Substitutions in a nanobody against the rotavirus C NSP3 DRBM domain

A tyrosine on a beta strand, touched by both CDR2 and CDR3 of the starting nanobody, was the landmark of this site on the DRBM domain of rotavirus C non-structural protein 3. Around it lay largely hydrophobic strands with some charged residues among them.

Target sequence: PDPLIRLNDCKTKYGIDIICRFYIVLDNDGSIIHMCYMRTGSAEAVAKGRSKKEAKRIAAKDILDQIGL

Starting nanobody: DVQLVESGGGLVQPGGSLRLSCAASGFTSSLKNMGWFRQAPGKEREFIGAIWLKVGATYYAVSEKGRFTISRDNSKNTLYLQMNSLRPEDTAVYYCAAARTFSPNPEDPDQYDYWGQGTLVTVSS

Backbone model:
């Protein structure tokens, strides 16, 4: 299942407060990419991607893994 | 714990280039973010740019885009600041900073746990 869908379901069901921020950043090779910072409670993640959605999906999966949902 | 040591500062003519280094030592595996700041006489500390170490992505203050480049040497725990087309307005003490958390506001100096002593850059004829 899509981590974005899973995370949204968790927000609704458990009242989890998710802080999410996006940045336009430079990758190691100098290319322009998106970065997502995500946090809930003590769990936090950063991820990069070719789009905001891709970066958010990767960060969301990391958060879900950390909180065991 | 973590210690940061900046080097590479000095006197340079306008239009010149300079590369600053920040060597991190100690328990560096705890670091998530590193950044560069500067402080000119009589001014507040100014954010230059930062790197999220896990993903290797860099983020710059809008005002510094194009002239300054942050990079690192993964094998040596060293962060670099390449400064080109230097102007007298760039005269300042340059600081390296590091954080144990992923900093949501990398521009905010309060999000950094460790600071170097700084290295002076003077841009003058």
């Amino acid at each position: 299942p899509d981590p974005l869908i899973r995370l949204n379901d968790c927000k609704t069901k458990y009242g989890i407060d998710i802080i999410c921020r996006f940045y336009i950043v430079l990758d190691n090779d100098g290319s322009i990419i998106h970065m997502c910072y995500m946090r809930t409670g003590s769990a936090e993640a950063v991820a990069k991607g070719r789009s905001k959605k891709e970066a958010k999906r990767i960060a969301a999966k990391d958060i879900l893994d950390q909180i065991g949902l | 714990d973590v210690q940061l040591v900046e080097s590479g500062g000095g006197l340079v003519q306008p239009g010149g280039s300079l590369r600053l280094s920040c060597a991190a030592s100690g328990f560096t595996s705890s670091l998530k973010n590193m950044g560069w700041f500067r402080q000119a006489p009589g001014k507040e500390r100014e954010f230059i740019g930062a790197i999220w170490l896990k993903v290797g992505a860099t983020y710059y203050a809008v005002s510094e885009k194009g002239r300054f480049t942050i990079s690192r040497d993964n094998s040596k725990n060293t962060l670099y600041l390449q400064m080109n087309s230097l102007r007298p307005e760039d005269t300042a003490v340059y600081y390296c900073a590091a954080a144990r958390t992923f900093s949501p506001n990398p521009e905010d100096p309060d999000q950094y746990d460790y600071w170097g002593q700084g290295t002076l850059v003077t841009v003058s004829s």

Nothing here was measured; all structures and outcomes were computed. Numbering is sequential along each chain and follows no antibody scheme.

At the start, the binder's Trp52 and Tyr59 lay against that tyrosine, target Tyr23, and the backbone of binder Pro104 hydrogen-bonded to it. Each mutant was made from the best design so far, the incumbent, and compared with it. All substitutions were in the binder.

1. Taken alone, the Tyr59Val and Phe102Leu mutant was predicted to bind far less tightly than the starting design. In CDR2, Tyr59 had covered target Tyr23 and Val25, while Phe102 in CDR3 had rested on target Tyr37, Glu44, Ala45 and Val46. The mutant could not be placed reliably. Smaller aliphatic groups probably failed to replace the broad rings, though either loss could have been responsible.

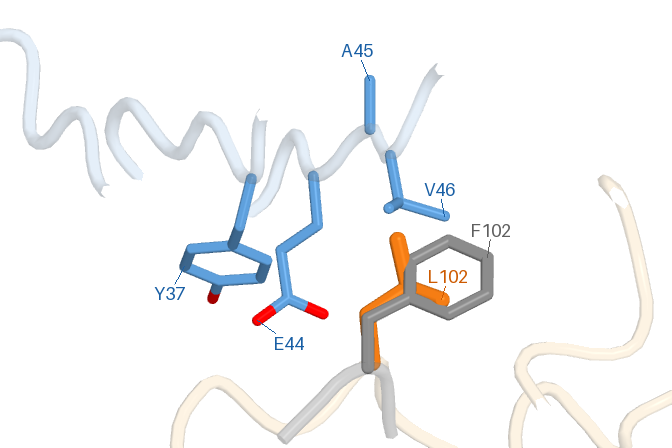
Phe102Leu beside target Tyr37, Glu44, Ala45 and Val46, with the old side chain gray, the new one orange and target residues blue. These views use one predicted model apiece and draw its polar contacts as dashes; only those that persist from model to model count as bonds in the text.

2. Lys54Arg and Val55Trp, applied to CDR2, yielded a far looser predicted binder with no dependable pose. Lys54 had touched target Val46 and formed a salt bridge with target Asp62; Val55 had packed against target Val46 and Lys48, with a backbone hydrogen bond to the latter. Since arginine kept the charge, the bulk of tryptophan seemed the likelier problem.

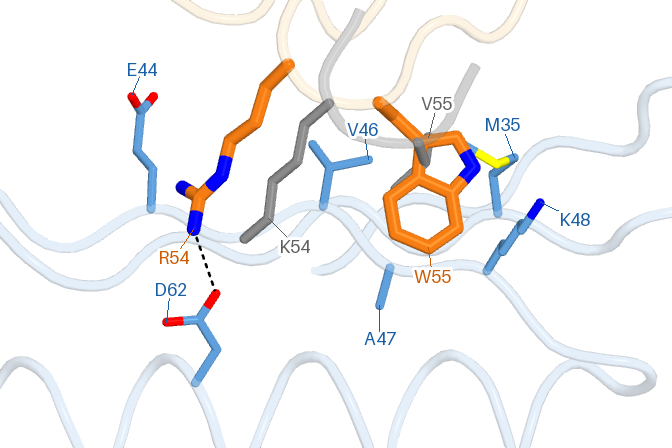
Val55Trp and Lys54Arg with target Met35, Glu44, Val46, Ala47, Lys48 and Asp62.

3. Gly56Ser made the nanobody bind better in the prediction, and this mutant became the incumbent. Both residues at this CDR2 position only grazed target Leu26, Asp27 and Asn28, so contacts did not explain the gain. Replacing a flexible glycine may have steadied the loop.

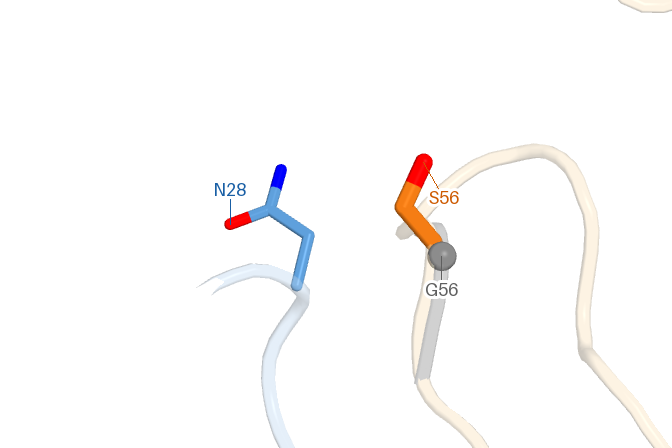
Gly56Ser near target Asn28.

4. With the incumbent as the baseline, Ser56Gly and Pro104Arg sharply lowered predicted affinity. Pro104 in CDR3 had leaned on target Tyr37 besides bonding to target Tyr23, and the mutant had no convincing placement. Restoring glycine made it the starting design plus Pro104Arg, which pointed to arginine as the cause of the lost pose. Repulsion from nearby target Arg21 was a plausible reason.

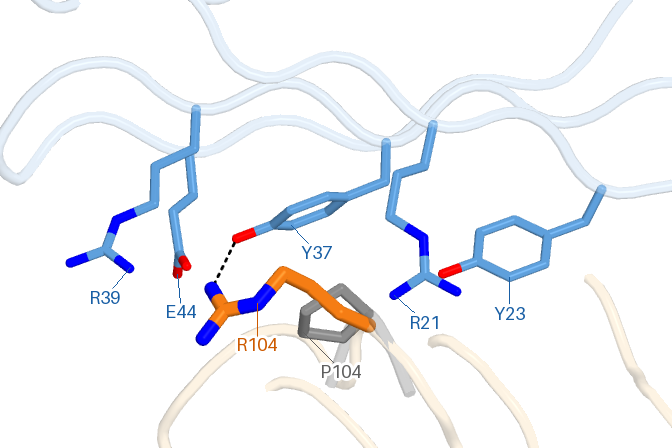
Pro104Arg with target Arg21, Tyr23, Tyr37, Arg39 and Glu44.

5. The Lys54Arg and Pro104Phe mutant was expected to bind less tightly than the incumbent. Arg54 preserved the contact with target Val46 and the salt bridge to Asp62. Phe104 kept proline's contacts and also reached target Arg21, but binder Phe102 lost a backbone hydrogen bond that the incumbent made to target Glu44. The added ring may have shifted CDR3, although neither substitution was tested separately.

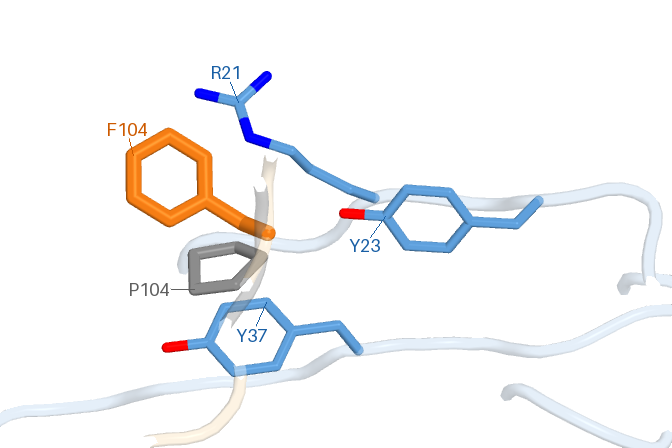
Pro104Phe with target Arg21, Tyr23 and Tyr37.

6. Val55Ile and Thr101Ser together yielded a tighter predicted binder, and both were carried forward. Like valine, Ile55 lay against target Val46, Ala47 and Lys48 and kept the backbone bond to Lys48, though it no longer met target Met35. Position 101 in CDR3 still only brushed target Glu44, while binder Pro106 gained contact with target Tyr23. A subtly better fit was possible, but the credit could not be divided.

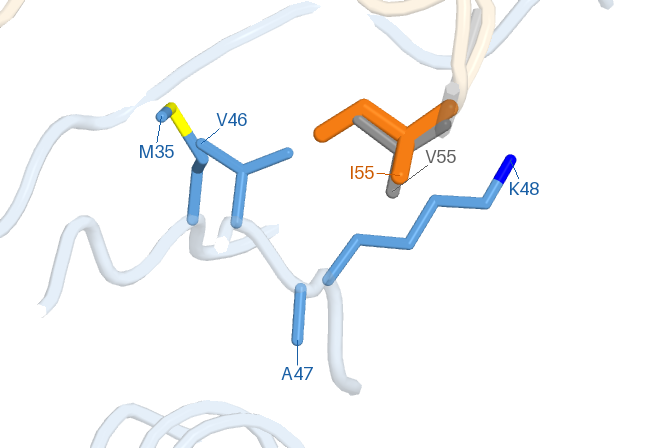
Val55Ile with target Met35, Val46, Ala47 and Lys48.

7. Ile55Pro made the modelled binding far worse. Proline still touched target Val46 and Lys48, but the position lost target Ala47 and its backbone bond to Lys48, consistent with proline having no amide hydrogen. Binder Lys54 lost its salt bridge, and binder Phe102 came away from target Glu44 and Ala45. New hydrogen bonds from binder Ser56 to target Asn28 and Lys48, and contact between binder Trp52 and target Val25, apparently did not compensate.

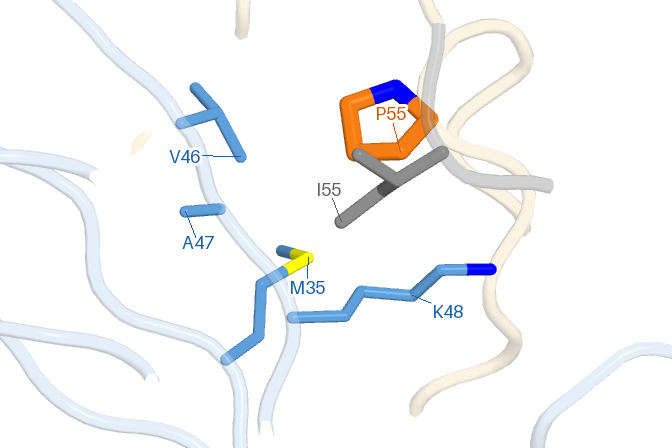
Ile55Pro with target Met35, Val46, Ala47 and Lys48.

8. Relative to the incumbent, Thr58Phe and Tyr59Trp kept predicted affinity near baseline and were not retained. Phe58 in CDR2 preserved the backbone pairing with target Leu26 and added packing along target Leu26, Asp27 and Asn28. Trp59 held target Tyr23 but gave up Val25. Elsewhere, binder Ile55 reached target Met35 and binder Pro106 left target Tyr23, so gains and losses may have cancelled.

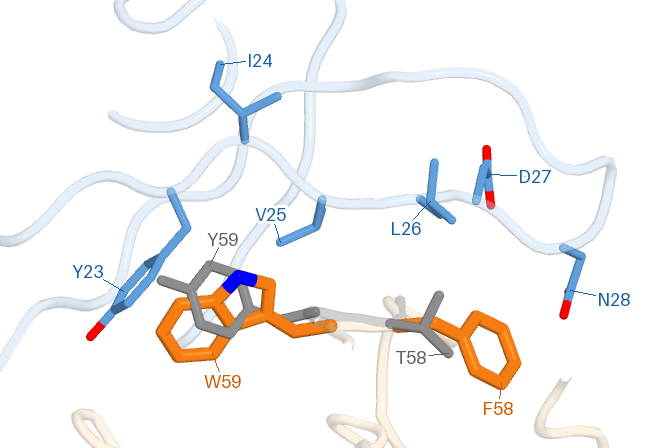
Thr58Phe and Tyr59Trp with target Tyr23 through Asn28.

9. Taken alone, the Ser56Tyr mutant was predicted to bind about as tightly as the incumbent, so serine stayed. The ring settled against target Asn28, which serine had scarcely reached, and binder Ile55 picked up target Met35. There seemed to be room here for a large side chain, but little reward for it.

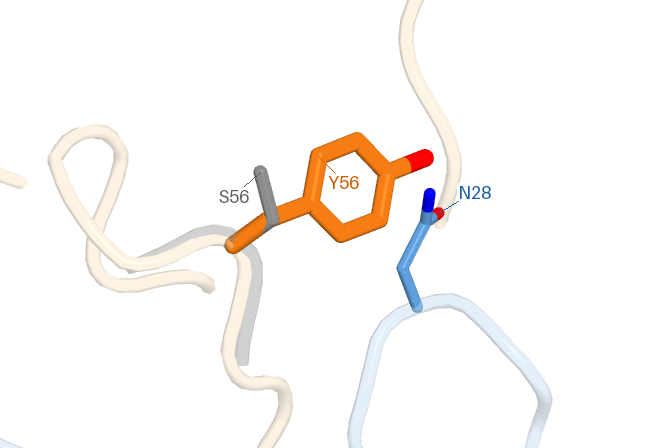
Ser56Tyr beside target Asn28.

10. Tyr59Ala and Ser101Asn, applied to the incumbent, yielded a much looser computed binder that could not be positioned with confidence. Alanine removed the ring that had covered target Tyr23 and Val25, whereas Ser101 had only skimmed target Glu44. Alongside the valine and tryptophan mutants, this suggested that position 59 needed an aromatic residue, although each carried a second substitution.

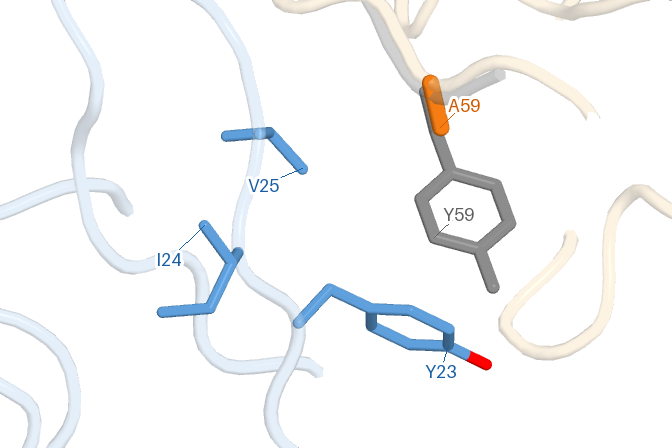
Tyr59Ala laid onto the earlier design's pose, with target Tyr23, Ile24 and Val25.

11. Phe102His and Ser103Leu made the nanobody a better predicted binder, and both entered the incumbent. His102 kept phenylalanine's contacts with target Tyr37, Glu44, Ala45 and Val46, including the backbone bond to Glu44. Leu103 lightly touched target Tyr37, where serine had made no lasting contact. A polar ring may have suited the neighboring glutamate, or leucine may have supported CDR3; the contacts did not distinguish these ideas.

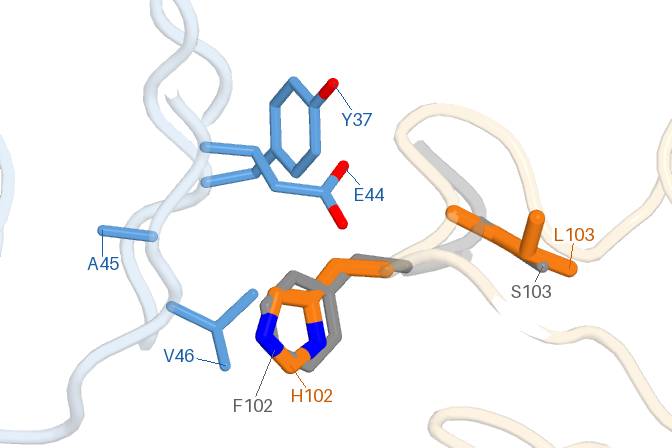
Phe102His and Ser103Leu with target Tyr37, Glu44, Ala45 and Val46.

12. Against the new incumbent, Gln111Glu left predicted affinity about level and was set aside. Neither residue at this CDR3 position engaged the target steadily, so the added negative charge presumably had little to act on.

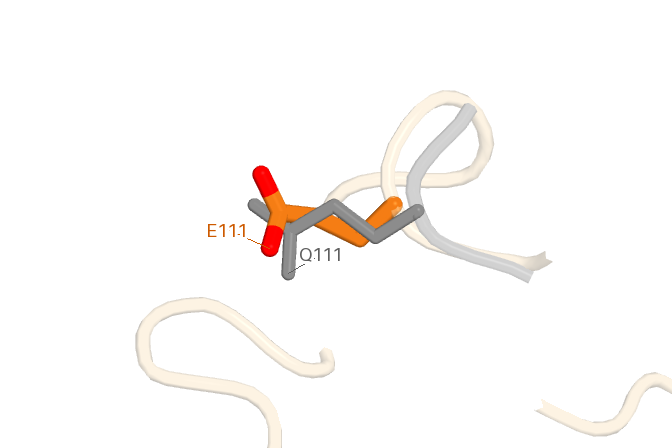
Gln111Glu, with no target residue close enough to be drawn.

13. The Thr58Ile and Asn105Leu mutant was expected to bind less tightly than the incumbent. Ile58 maintained the backbone pairing with target Leu26. Asn105 in CDR3, hydrogen-bonded to target Arg21 in the starting design, by now only grazed target Tyr23. Leu105 packed against Arg21, and binder Ile55 gained target Met35. These added contacts did not explain the decline, though a hydrophobic group beside a charged one may have been unfavorable.

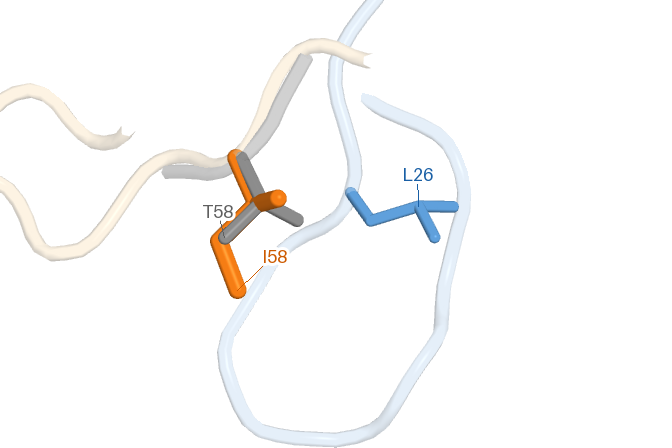
Thr58Ile beside target Leu26.

14. Lys54Met and Pro104Phe, applied together, yielded a looser predicted binder. Uncharged methionine lost the salt bridge to target Asp62 and most of the contact with target Val46. Phe104 again added target Arg21 while holding target Tyr23 and Tyr37. The missing charge pair was a plausible cost, but Pro104Phe had also appeared in a poorer mutant that kept the bridge, so either could have contributed.

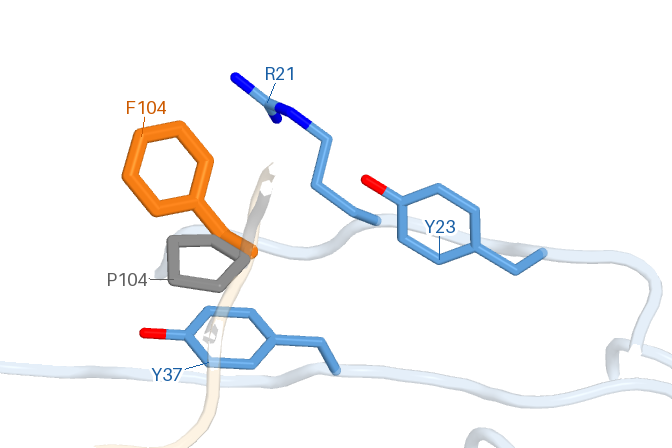
Pro104Phe among target Arg21, Tyr23 and Tyr37.

15. Ser56Ala and Pro104Gln made no clear difference to modelled binding, and neither was kept. Ala56 formed a backbone-to-backbone hydrogen bond with target Asn28. Gln104 rested on target Arg21 and Tyr37 and preserved the backbone bond to target Tyr23. Proline thus appeared replaceable by a flexible, neutral residue, at least in the company of Ala56.

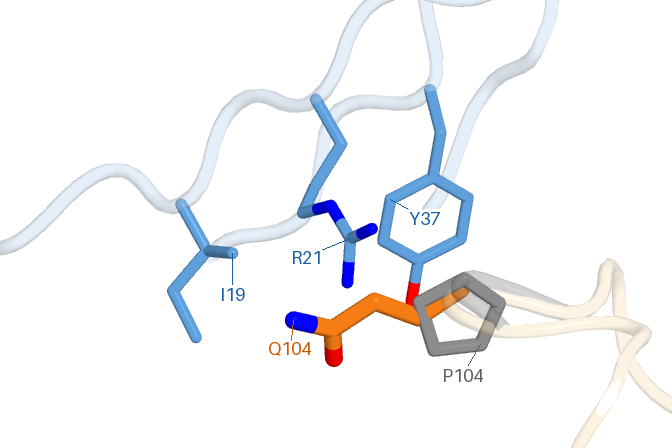
Pro104Gln with target Ile19, Arg21 and Tyr37.

16. With the incumbent as the baseline, Arg100Leu kept predicted affinity about the same and was not adopted. This CDR3 position had no persistent target contact before or after, which probably explained why removing its charge mattered so little.

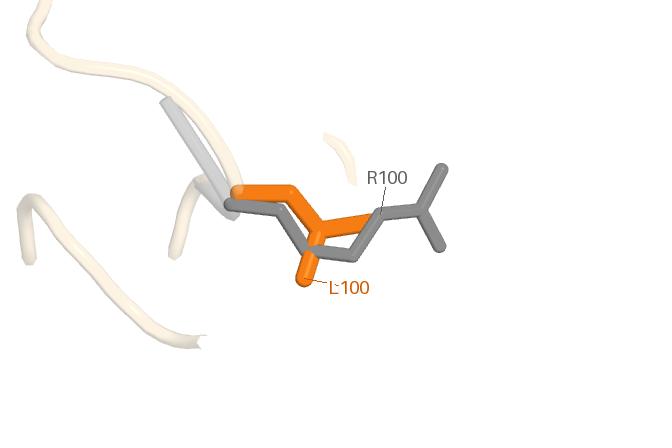
Arg100Leu, with no target residue near enough to be drawn.

The best design overall was mutant 11, which carried Val55Ile, Gly56Ser, Thr101Ser, Phe102His and Ser103Leu. It was predicted to bind far better than the starting nanobody, and its interface was modelled with confidence.

Final nanobody: DVQLVESGGGLVQPGGSLRLSCAASGFTSSLKNMGWFRQAPGKEREFIGAIWLKISATYYAVSEKGRFTISRDNSKNTLYLQMNSLRPEDTAVYYCAAARSHLPNPEDPDQYDYWGQGTLVTVSS

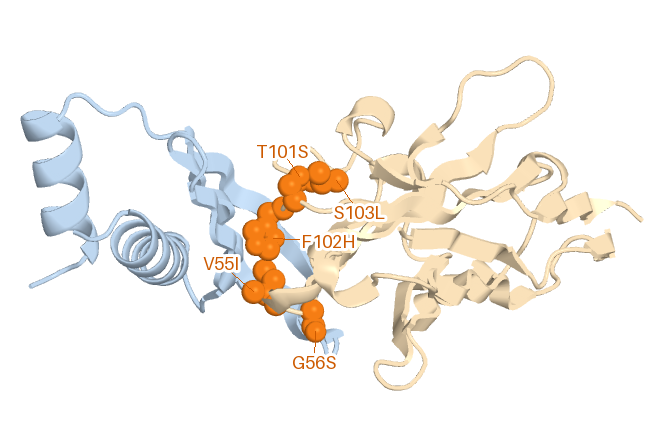
The whole final complex, with the target pale blue, the binder pale orange and side chains that differ from the start as orange spheres.

The predictions favored a binder that covered the target's strands with both CDR2 and CDR3. In CDR2, that meant a positive residue at 54 facing target Asp62, a medium-sized branched hydrophobic residue at 55 with its backbone bonded to target Lys48, serine over glycine at 56, and an aromatic ring at 59 on target Tyr23. Binder Trp52 covered target Tyr23, Met35 and Val46, binder Ala57 met target Val25, and the backbone of binder Thr58 and the ring of framework Tyr60 held target Leu26. In CDR3, they favored a ring at 102 against target Tyr37 and Glu44 to Val46, best as histidine paired with Leu103, and prolines at 104 and 106 beside target Tyr23.

The clearest things to avoid were proline at binder position 55 and arginine at 104. Paired substitutions also cast doubt on tryptophan at 55, small aliphatic residues at 59, a neutral residue at 54, leucine at 102 and phenylalanine at 104, as well as Ile58 combined with Leu105. Extra packing at the edges of the site did not reliably improve predicted binding.